Reading a nanobody interface on a YbjN domain-containing protein, one mutation at a time

The surface that the binder covers has three parts: one face of a helix near the start of the target, a glycine-rich loop, and a short acidic stretch further along the chain. It mixes greasy patches with charged ones, so both shape and charge can matter. The target is a YbjN domain-containing protein from Myxococcota, and the binder is a nanobody, a single antibody domain that usually makes contact through three loops called CDR1, CDR2 and CDR3. Everything said here about structure and binding is computed, not measured.

Target sequence: MRDGAAAWEIRGVLDEIIRSAAQLLDAPVQKEGDSWFIDVWVFLDPHDESVEPRRQIVQLFGGESGDLLYLSSTIGPYEEGMALADMLRGMVGALHCSLHLAKGPDGAESLRVASAIETDDLDPERLSKRVREVAVFADRFEADLFGRDVDVR
Starting nanobody sequence: QVQLVETGGGLVQAGGSLRLSCAASGNNFSKYHMGWFRQAPGKQRELVAAILPSGSTYYADSVKGRFTISRDNTKGSVYLQMNSLKPEDTAVYYCAATRDLVNGSTADYWGRGTQVTVSS

A model of the two together, with the target as the first chain:
């Protein structure tokens, strides 16, 4: 009897939930290592067709405790002197996400919008809504602060 | 602590149906991810179906369209409806539970299993 063969195949079950959520968003998803990346189109003004939608990438990954799925989307690099108070004021309408200052793979700090969802609450519809909330807030700040549609992982 | 007891196994002819039940006892049944695994002689134990607290379900490709997993949080029970059974479905079926869908490599709790035998 080979060891490990009876595992829950955690990546398979979680992978199917995440891919289903991406389908509800009509968004492509790619898995790299232990993370999933959903490439979400954000519509800034649905009533003004002259405003083109922008792309925002949301990273999903599991927490160390095993009962949380984390979501994160990059706003941009942190720079001394940024108007952080204005960003905090802009988070007033956020229901399920917060601002984070986090280090990327190169050790440089970036501003991110982040959220978490308990795995016992997971279903594709709930997850898709959380992904969209994270994407919308991250895109809003990226556009306001940097004036460009460039996502950094 | 969770205890799991499977019932409903038996002998059935190919093309037949069986319904397995798993009675769960212990705290917070409604928070557990539940699954059915099976192990045939000389083979590795494999996931057959899973059901999350949210009601979302997942099936192995070999059983899609034939098996249906369900749960009743009020009774603390999980079920596996097995239709169009084939001889290759012959195995011991185990009920399993875990809270760790993200980092776990195996279930936290296992039942003792129930034998399903499908004759030609």
């Amino acid at each position: 009897m080979r060891d490990g063969a009876a595992a829950w195949e955690i990546r398979g079950v979680l992978d199917e939930i995440i891919r289903s959520a991406a389908q509800l968003l009509d968004a492509p998803v790619q898995k790299e290592g232990d993370s999933w990346f959903i490439d979400v189109w954000v519509f800034l003004d649905p009533h003004d067709e002259s405003v083109e939608p922008r792309r925002q990438i949301v990273q999903l990954f599991g927490g160390e405790s095993g009962d949380l799925l984390y979501l994160s989307s990059t706003i941009g690099p942190y720079e001394e002197g940024m108007a952080l108070a204005d960003m905090l004021r802009g988070m007033v309408g956020a229901l399920h996400c917060s601002l984070h200052l986090a280090k990327g793979p190169d050790g440089a700090e970036s501003l991110r919008v982040a959220s978490a969802i308990e795995t016992d609450d997971l279903d594709p519809e709930r997850l898709s809504k959380r992904v969209r909330e994270v994407a919308v807030f991250a895109d809003r700040f990226e556009a306001d602060l940097f004036g460009r549609d460039v996502d950094v992982r | 602590q969770v205890q799991l007891v499977e019932t409903g196994g038996g002998l059935v002819q190919a093309g037949g149906s069986l319904r397995l039940s798993c009675a769960a006892s212990g705290n917070n049944f409604s928070k557990y991810h539940m699954g059915w695994f099976r192990q045939a002689p000389g083979k590795q134990r494999e996931l057959v179906a899973a059901i999350l607290p949210s009601g979302s379900t997942y099936y192995a490709d070999s059983v899609k369209g034939r098996f249906t997993i369900s749960r009743d949080n009020t009774k603390g029970s999980v079920y596996l409806q097995m239709n169009s059974l084939k001889p290759e479905d012959t195995a011991v079926y185990y009920c399993a539970a875990t809270r760790d869908l993200v980092n776990g490599s195996t279930a936290d709790y296992w039942g003792r299993g129930t034998q399903v035998t499908v004759s030609s």

Residues are numbered sequentially along each chain. On the target, the helix face includes Ala6, Ala7, Ile10, Val13, Leu14, Glu16 and Ile17, with Arg11 among them. The loop runs through Gly62, Gly63, Glu64, Gly66 and Asp67, and the acidic stretch holds Asp120, Asp121 and Asp123, next to Thr119, Leu122 and Pro124. The starting nanobody has no modelled position on this surface that can be trusted, so its own contacts can't be described.

Begin in CDR2 of the binder, at position 56, where the start has a small, polar serine. What happens with S56Y, which puts a large aromatic side chain there? The mutant is predicted to bind far better, and it becomes the best design so far. A trustworthy modelled position now appears, in which the binder's Tyr56 hydrogen-bonds to the target's Glu16 and lies against Ile17, Asp123 and Pro124. A likely reason is that tyrosine brings a broad ring for the greasy residues and a hydroxyl for the acidic one, where serine is too small to do both.

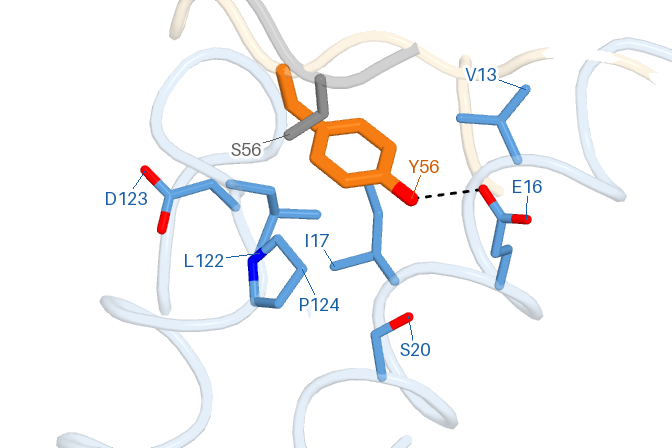
Close-up of S56Y, with the old side chain in gray, the new one in orange and target residues including Glu16, Ile17, Asp123 and Pro124 in blue. Only one of the repeated predictions is pictured each time, with dashes for its possible hydrogen bonds; the text counts only contacts that most of the models share.

Now move to CDR3, the longest loop, where the binder's Ser105 only grazes the target's Trp8. What does S105G do by removing the side chain altogether? Predicted affinity stays about the same, and the best design so far is unchanged. Gly105 makes equally light contact, now with Ala6 and Ala7. Since little is touched before or after, it seems reasonable that little changes.

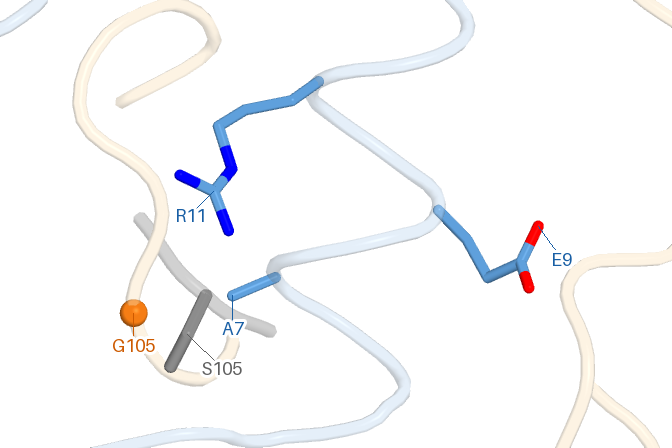
Close-up of S105G beside the target's Ala7, Glu9 and Arg11.

Back in CDR2, two positions before Tyr56, sits Ser54. How does the binder respond to S54Q, which keeps a polar side chain but makes it longer? The mutant is predicted to bind worse and is not kept. In the best design so far, Ser54 pairs backbone to backbone with the target's Asp120, uses its side chain to hydrogen-bond to the backbone of Leu122, and rests against Asp121. Gln54 retains only the contact with Asp121. The extra length probably fits poorly where a small side chain allows both hydrogen bonds.

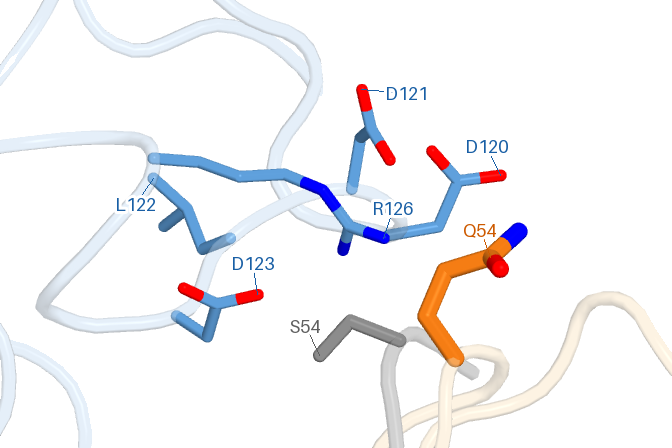
Close-up of S54Q near the target's Asp120, Asp121 and Leu122.

CDR3 offers a pair of mutations at once: V102L/G104E. One enlarges a greasy side chain, and the other places a negative charge where there was no side chain. Does the pair help? No: the modelled interface deteriorates, and neither mutation is carried forward. This is instructive, because the local contacts look richer. Leu102 keeps Val102's contacts with the target's Leu14, Gly62 and Gly66 and adds Thr119, while Glu104 forms a salt bridge with Arg11, which Gly104 merely brushed. Elsewhere, though, the binder's Leu101 loses its contact with Val13, and Asn103 loses a hydrogen bond to the backbone of Glu64. The new contacts may not make up for those losses, and the pair can't show which mutation is responsible.

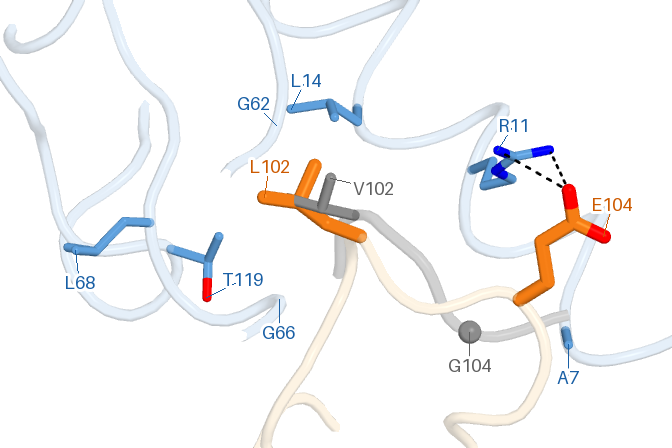
Close-up of V102L/G104E around the target's Leu14, Arg11, Gly62, Gly66 and Thr119.

Another pair in the same loop is L101Y/S105A. Here a greasy leucine becomes a larger aromatic residue, and a serine loses its hydroxyl. What follows? The mutant is predicted to bind far worse, and the best design so far stays as it is. Leu101 had been nestled against the target's Val13, Leu14 and Thr119, while Ser105 only skimmed Trp8. With both mutations, no modelled position can be trusted, so there are no new contacts to compare. Tyrosine's bulk is a plausible cause, but this pair alone can't settle it.

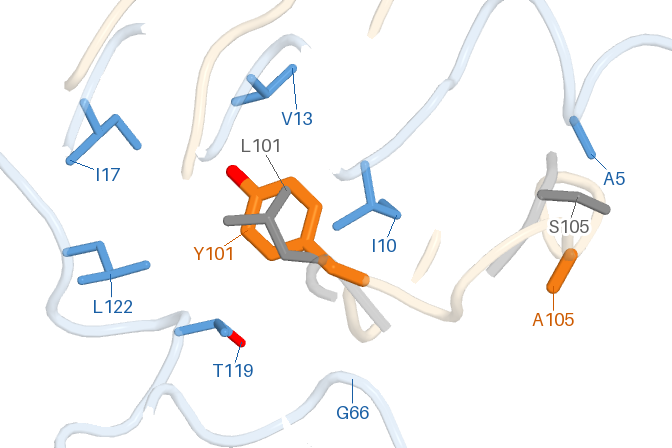
Close-up of L101Y/S105A, with target residues including Val13, Gly66 and Thr119.

What about S105T, which leaves the hydroxyl at position 105 and adds a methyl group? Predicted affinity hardly moves, and the mutation is not adopted. Thr105 touches the target's Asp3 and Ala7 only lightly, much as Ser105 touched Trp8. A slightly larger side chain appears to find nothing substantial to hold here.

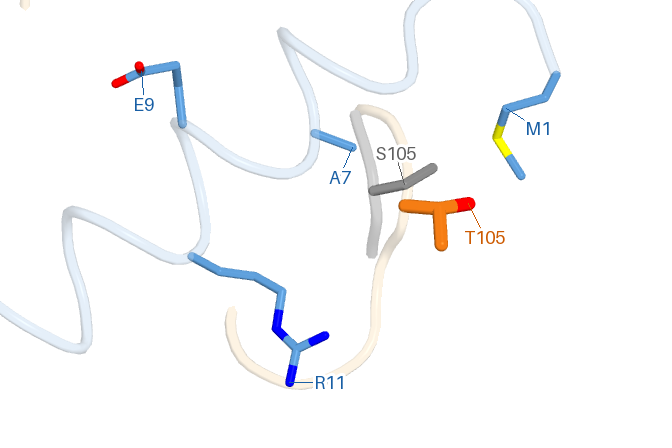
Close-up of S105T beside the target's Met1, Ala7, Glu9 and Arg11.

The neighbouring residue joins in with S105G/T106D, which removes one side chain and gives the next a negative charge. Does this change the picture? The mutant is predicted to bind about as well as the best design so far, which remains in place. Thr106, like Ser105, had only a faint contact with the target's Trp8. Gly105 now has no lasting contact, and Asp106 lightly touches Asp3 and Gly4. An acid beside the target's own Asp3 has no obvious charge partner, which fits the lack of gain.

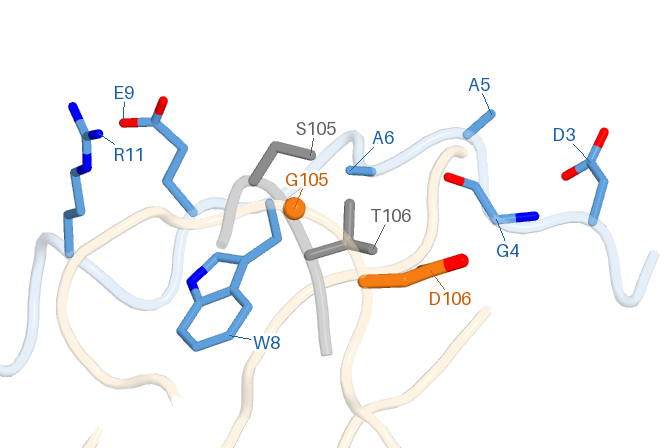
Close-up of S105G/T106D near the target's Asp3, Gly4 and Trp8.

Consider N103T/A107I, also in CDR3. The first mutation swaps one polar residue for a smaller one, and the second turns a small greasy residue into a large one. How does the pair fare? Predicted affinity rises, and both mutations are carried forward. Asn103 gives up its side-chain hydrogen bond to the backbone of the target's Glu64, and Thr103 makes only slight contact with Arg11, Gly63, Glu64 and Gly66. Ile107, however, rests against Ala7, where Ala107 had no lasting contact. Away from the mutations, the binder's Leu47 now meets Ile10, and the backbone of Val102 hydrogen-bonds to Arg11. Added greasy contact is a reasonable explanation, but the two mutations are not tested apart.

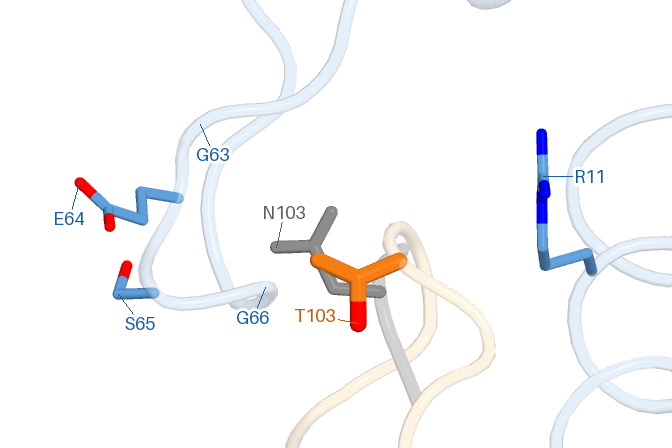
Close-up of N103T from the N103T/A107I mutant, near the target's Arg11, Gly63, Glu64 and Gly66.

Return to Tyr56 in CDR2. What does its hydroxyl contribute, if Y56F takes it away and leaves the ring? The prediction shows no real difference, and tyrosine stays. Phe56 loses the hydrogen bond to the target's Glu16 but still lies against Ile17 and Pro124, and it adds contacts with Val13 and Glu16 itself. The ring therefore seems to matter more than the hydrogen bond.

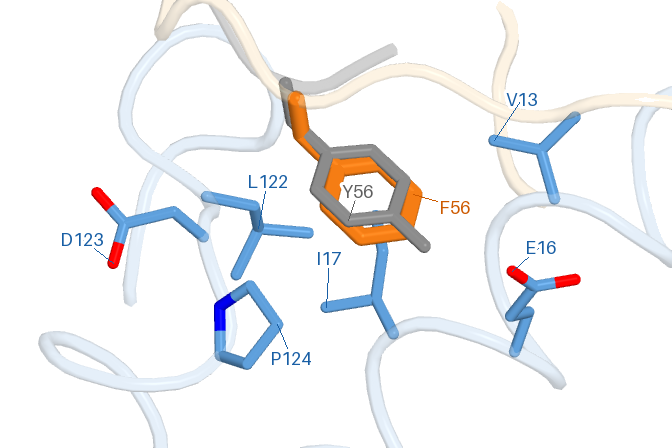
Close-up of Y56F with the target's Val13, Glu16, Ile17 and Pro124.

At the beginning of CDR3, Thr98 has no lasting contact with the target. Can T98L put this position to use with a greasy side chain? The mutant is predicted to bind far worse, and threonine is retained. Leu98 does reach the target's Ile10, and several neighbours gain contacts: Tyr56 with Val13, Leu101 with Ile10, and Thr103 with Gly66. But the binder's His33 loses a hydrogen bond to Thr119, and Leu101 loses both its contact with Val13 and its backbone pairing with Gly66. The larger side chain may disturb the loop around it, costing more than it brings.

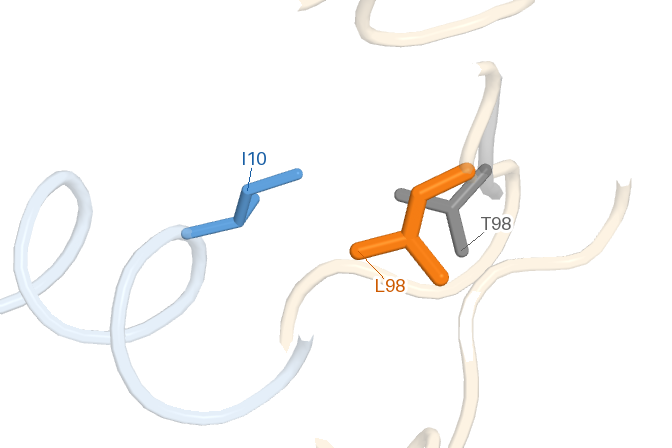
Close-up of T98L beside the target's Ile10.

Gly104, in the middle of CDR3, has no side chain. What does the small addition of G104S do? Predicted affinity falls, and glycine stays. Gly104 had only brushed the target's Gly4, Ala7, Trp8 and Arg11, whereas Ser104 sits more firmly against Arg11. The listed contacts don't explain the loss. At most, it hints that even a small side chain is unwelcome here.

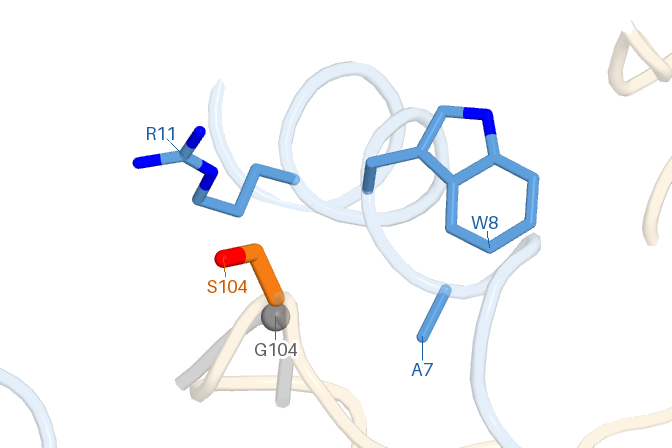
Close-up of G104S near the target's Ala7, Trp8 and Arg11.

If a ring suits position 56, would another greasy side chain do as well? Y56L provides the test. The mutant is predicted to bind far worse, so tyrosine stays. The hydrogen bond to the target's Glu16 and the contacts with Ile17 and Pro124 can no longer be relied on, because the model yields no trustworthy position. Since phenylalanine holds up and leucine does not, the flat aromatic ring is probably what this spot needs, rather than greasiness alone.

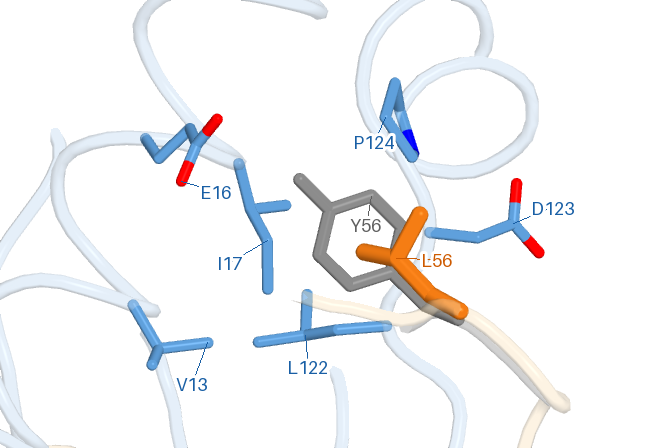
Close-up of Y56L with the target's Val13, Glu16, Ile17 and Pro124.

Position 101 can now be examined by itself. What does L101Y do without any partner mutation? It is predicted to bind far worse, and leucine is kept. Tyr101 still touches the target's Val13 and Thr119 and adds Ile10, but it loses Leu14 and the backbone pairing with Gly66. Val102 gains contact with Thr119, while Leu47 leaves Ile10 and Ile107 leaves Ala7. Tyrosine is probably too large for this greasy spot, and its presence alone is enough for a large predicted loss.

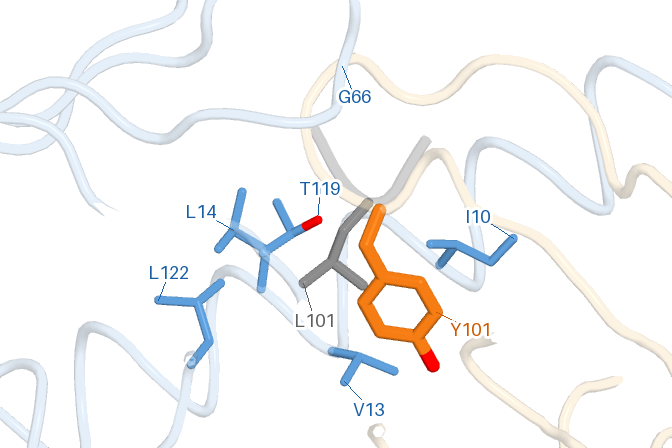
Close-up of L101Y around the target's Ile10, Val13, Leu14, Gly66 and Thr119.

Next door, Val102 faces the glycine-rich loop. V102T keeps a similar size and shape but swaps a methyl group for a hydroxyl. Does the polarity matter? The modelled interface improves, and the mutation is carried forward. Thr102 keeps the backbone hydrogen bond to the target's Arg11 and the contacts with Leu14, Gly62 and Gly66. Its side chain also hydrogen-bonds to the backbone of Gly63 and Gly66, and its backbone pairs with that of Gly66. Nearby, Thr103 settles against Glu64. The likely benefit is a polar group facing exposed backbone, at no cost in size.

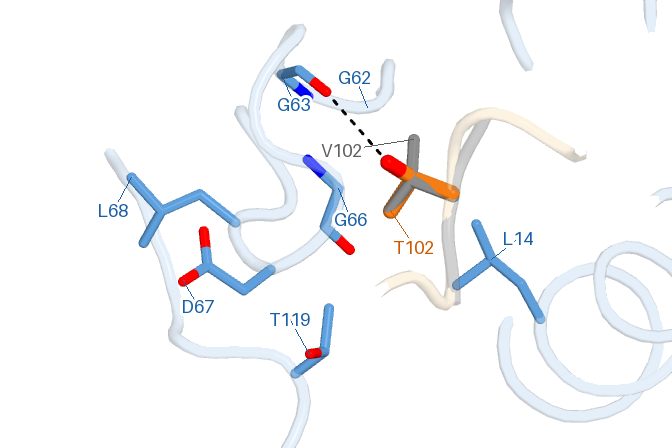
Close-up of V102T against the target's Leu14, Gly62, Gly63 and Gly66.

Arg99, also in CDR3, forms a salt bridge with the target's Asp67. What remains after R99Q, which keeps a long polar side chain but drops the charge? The mutant is predicted to bind worse, and arginine stays. Gln99 only lightly touches Gly66, Asp67 and Thr119. Losing the positive charge opposite an acid is the simplest explanation.

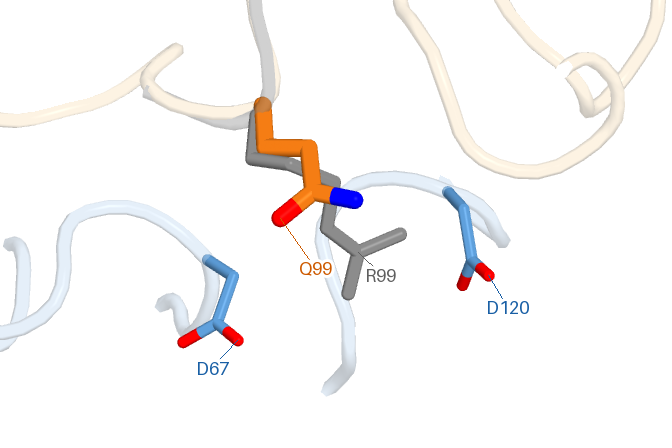
Close-up of R99Q near the target's Asp67 and Asp120.

The overall best design therefore carries S56Y, N103T, A107I and V102T, and it is predicted to bind far better than the start, with a modelled interface that can be trusted.

Final nanobody sequence: QVQLVETGGGLVQAGGSLRLSCAASGNNFSKYHMGWFRQAPGKQRELVAAILPSGYTYYADSVKGRFTISRDNTKGSVYLQMNSLKPEDTAVYYCAATRDLTTGSTIDYWGRGTQVTVSS

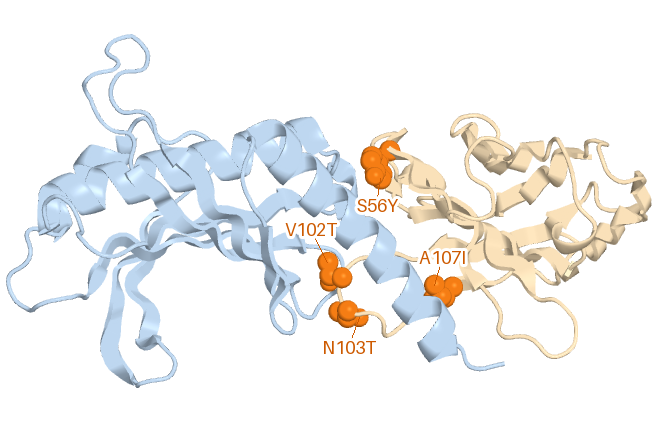
The whole final complex, with the target in pale blue, the binder in pale orange and the side chains that differ from the start as orange spheres.

What does this target want from a binder? In CDR2, the predictions favor an aromatic residue at position 56, over Glu16, Ile17 and Pro124: tyrosine and phenylalanine do about equally well, while leucine and serine fall far behind. They favor a small serine at 54, beside Asp120 and Leu122, over the longer glutamine.

In CDR3, they favor leucine at 101, against Val13, Leu14 and Thr119, and not tyrosine. At 102 they favor threonine, which fits like valine and also bonds to the glycine-rich loop; leucine there was tried only alongside another mutation. A positive charge at 99 suits Asp67. Isoleucine at 107 and threonine at 103 are favored only as a pair. Glycine looks best at 104, although glutamate was never tested there alone, and threonine at 98 should not give way to leucine. Position 105 seems tolerant, with glycine and threonine both making little difference.

Elsewhere, the final model shows Lys31 in a salt bridge with Asp120 and His33 hydrogen-bonded to Thr119. Neither was mutated, so their importance remains untested. The broader lesson is to avoid bulk in the tight parts of CDR3, and to judge a new contact by what its neighbours lose.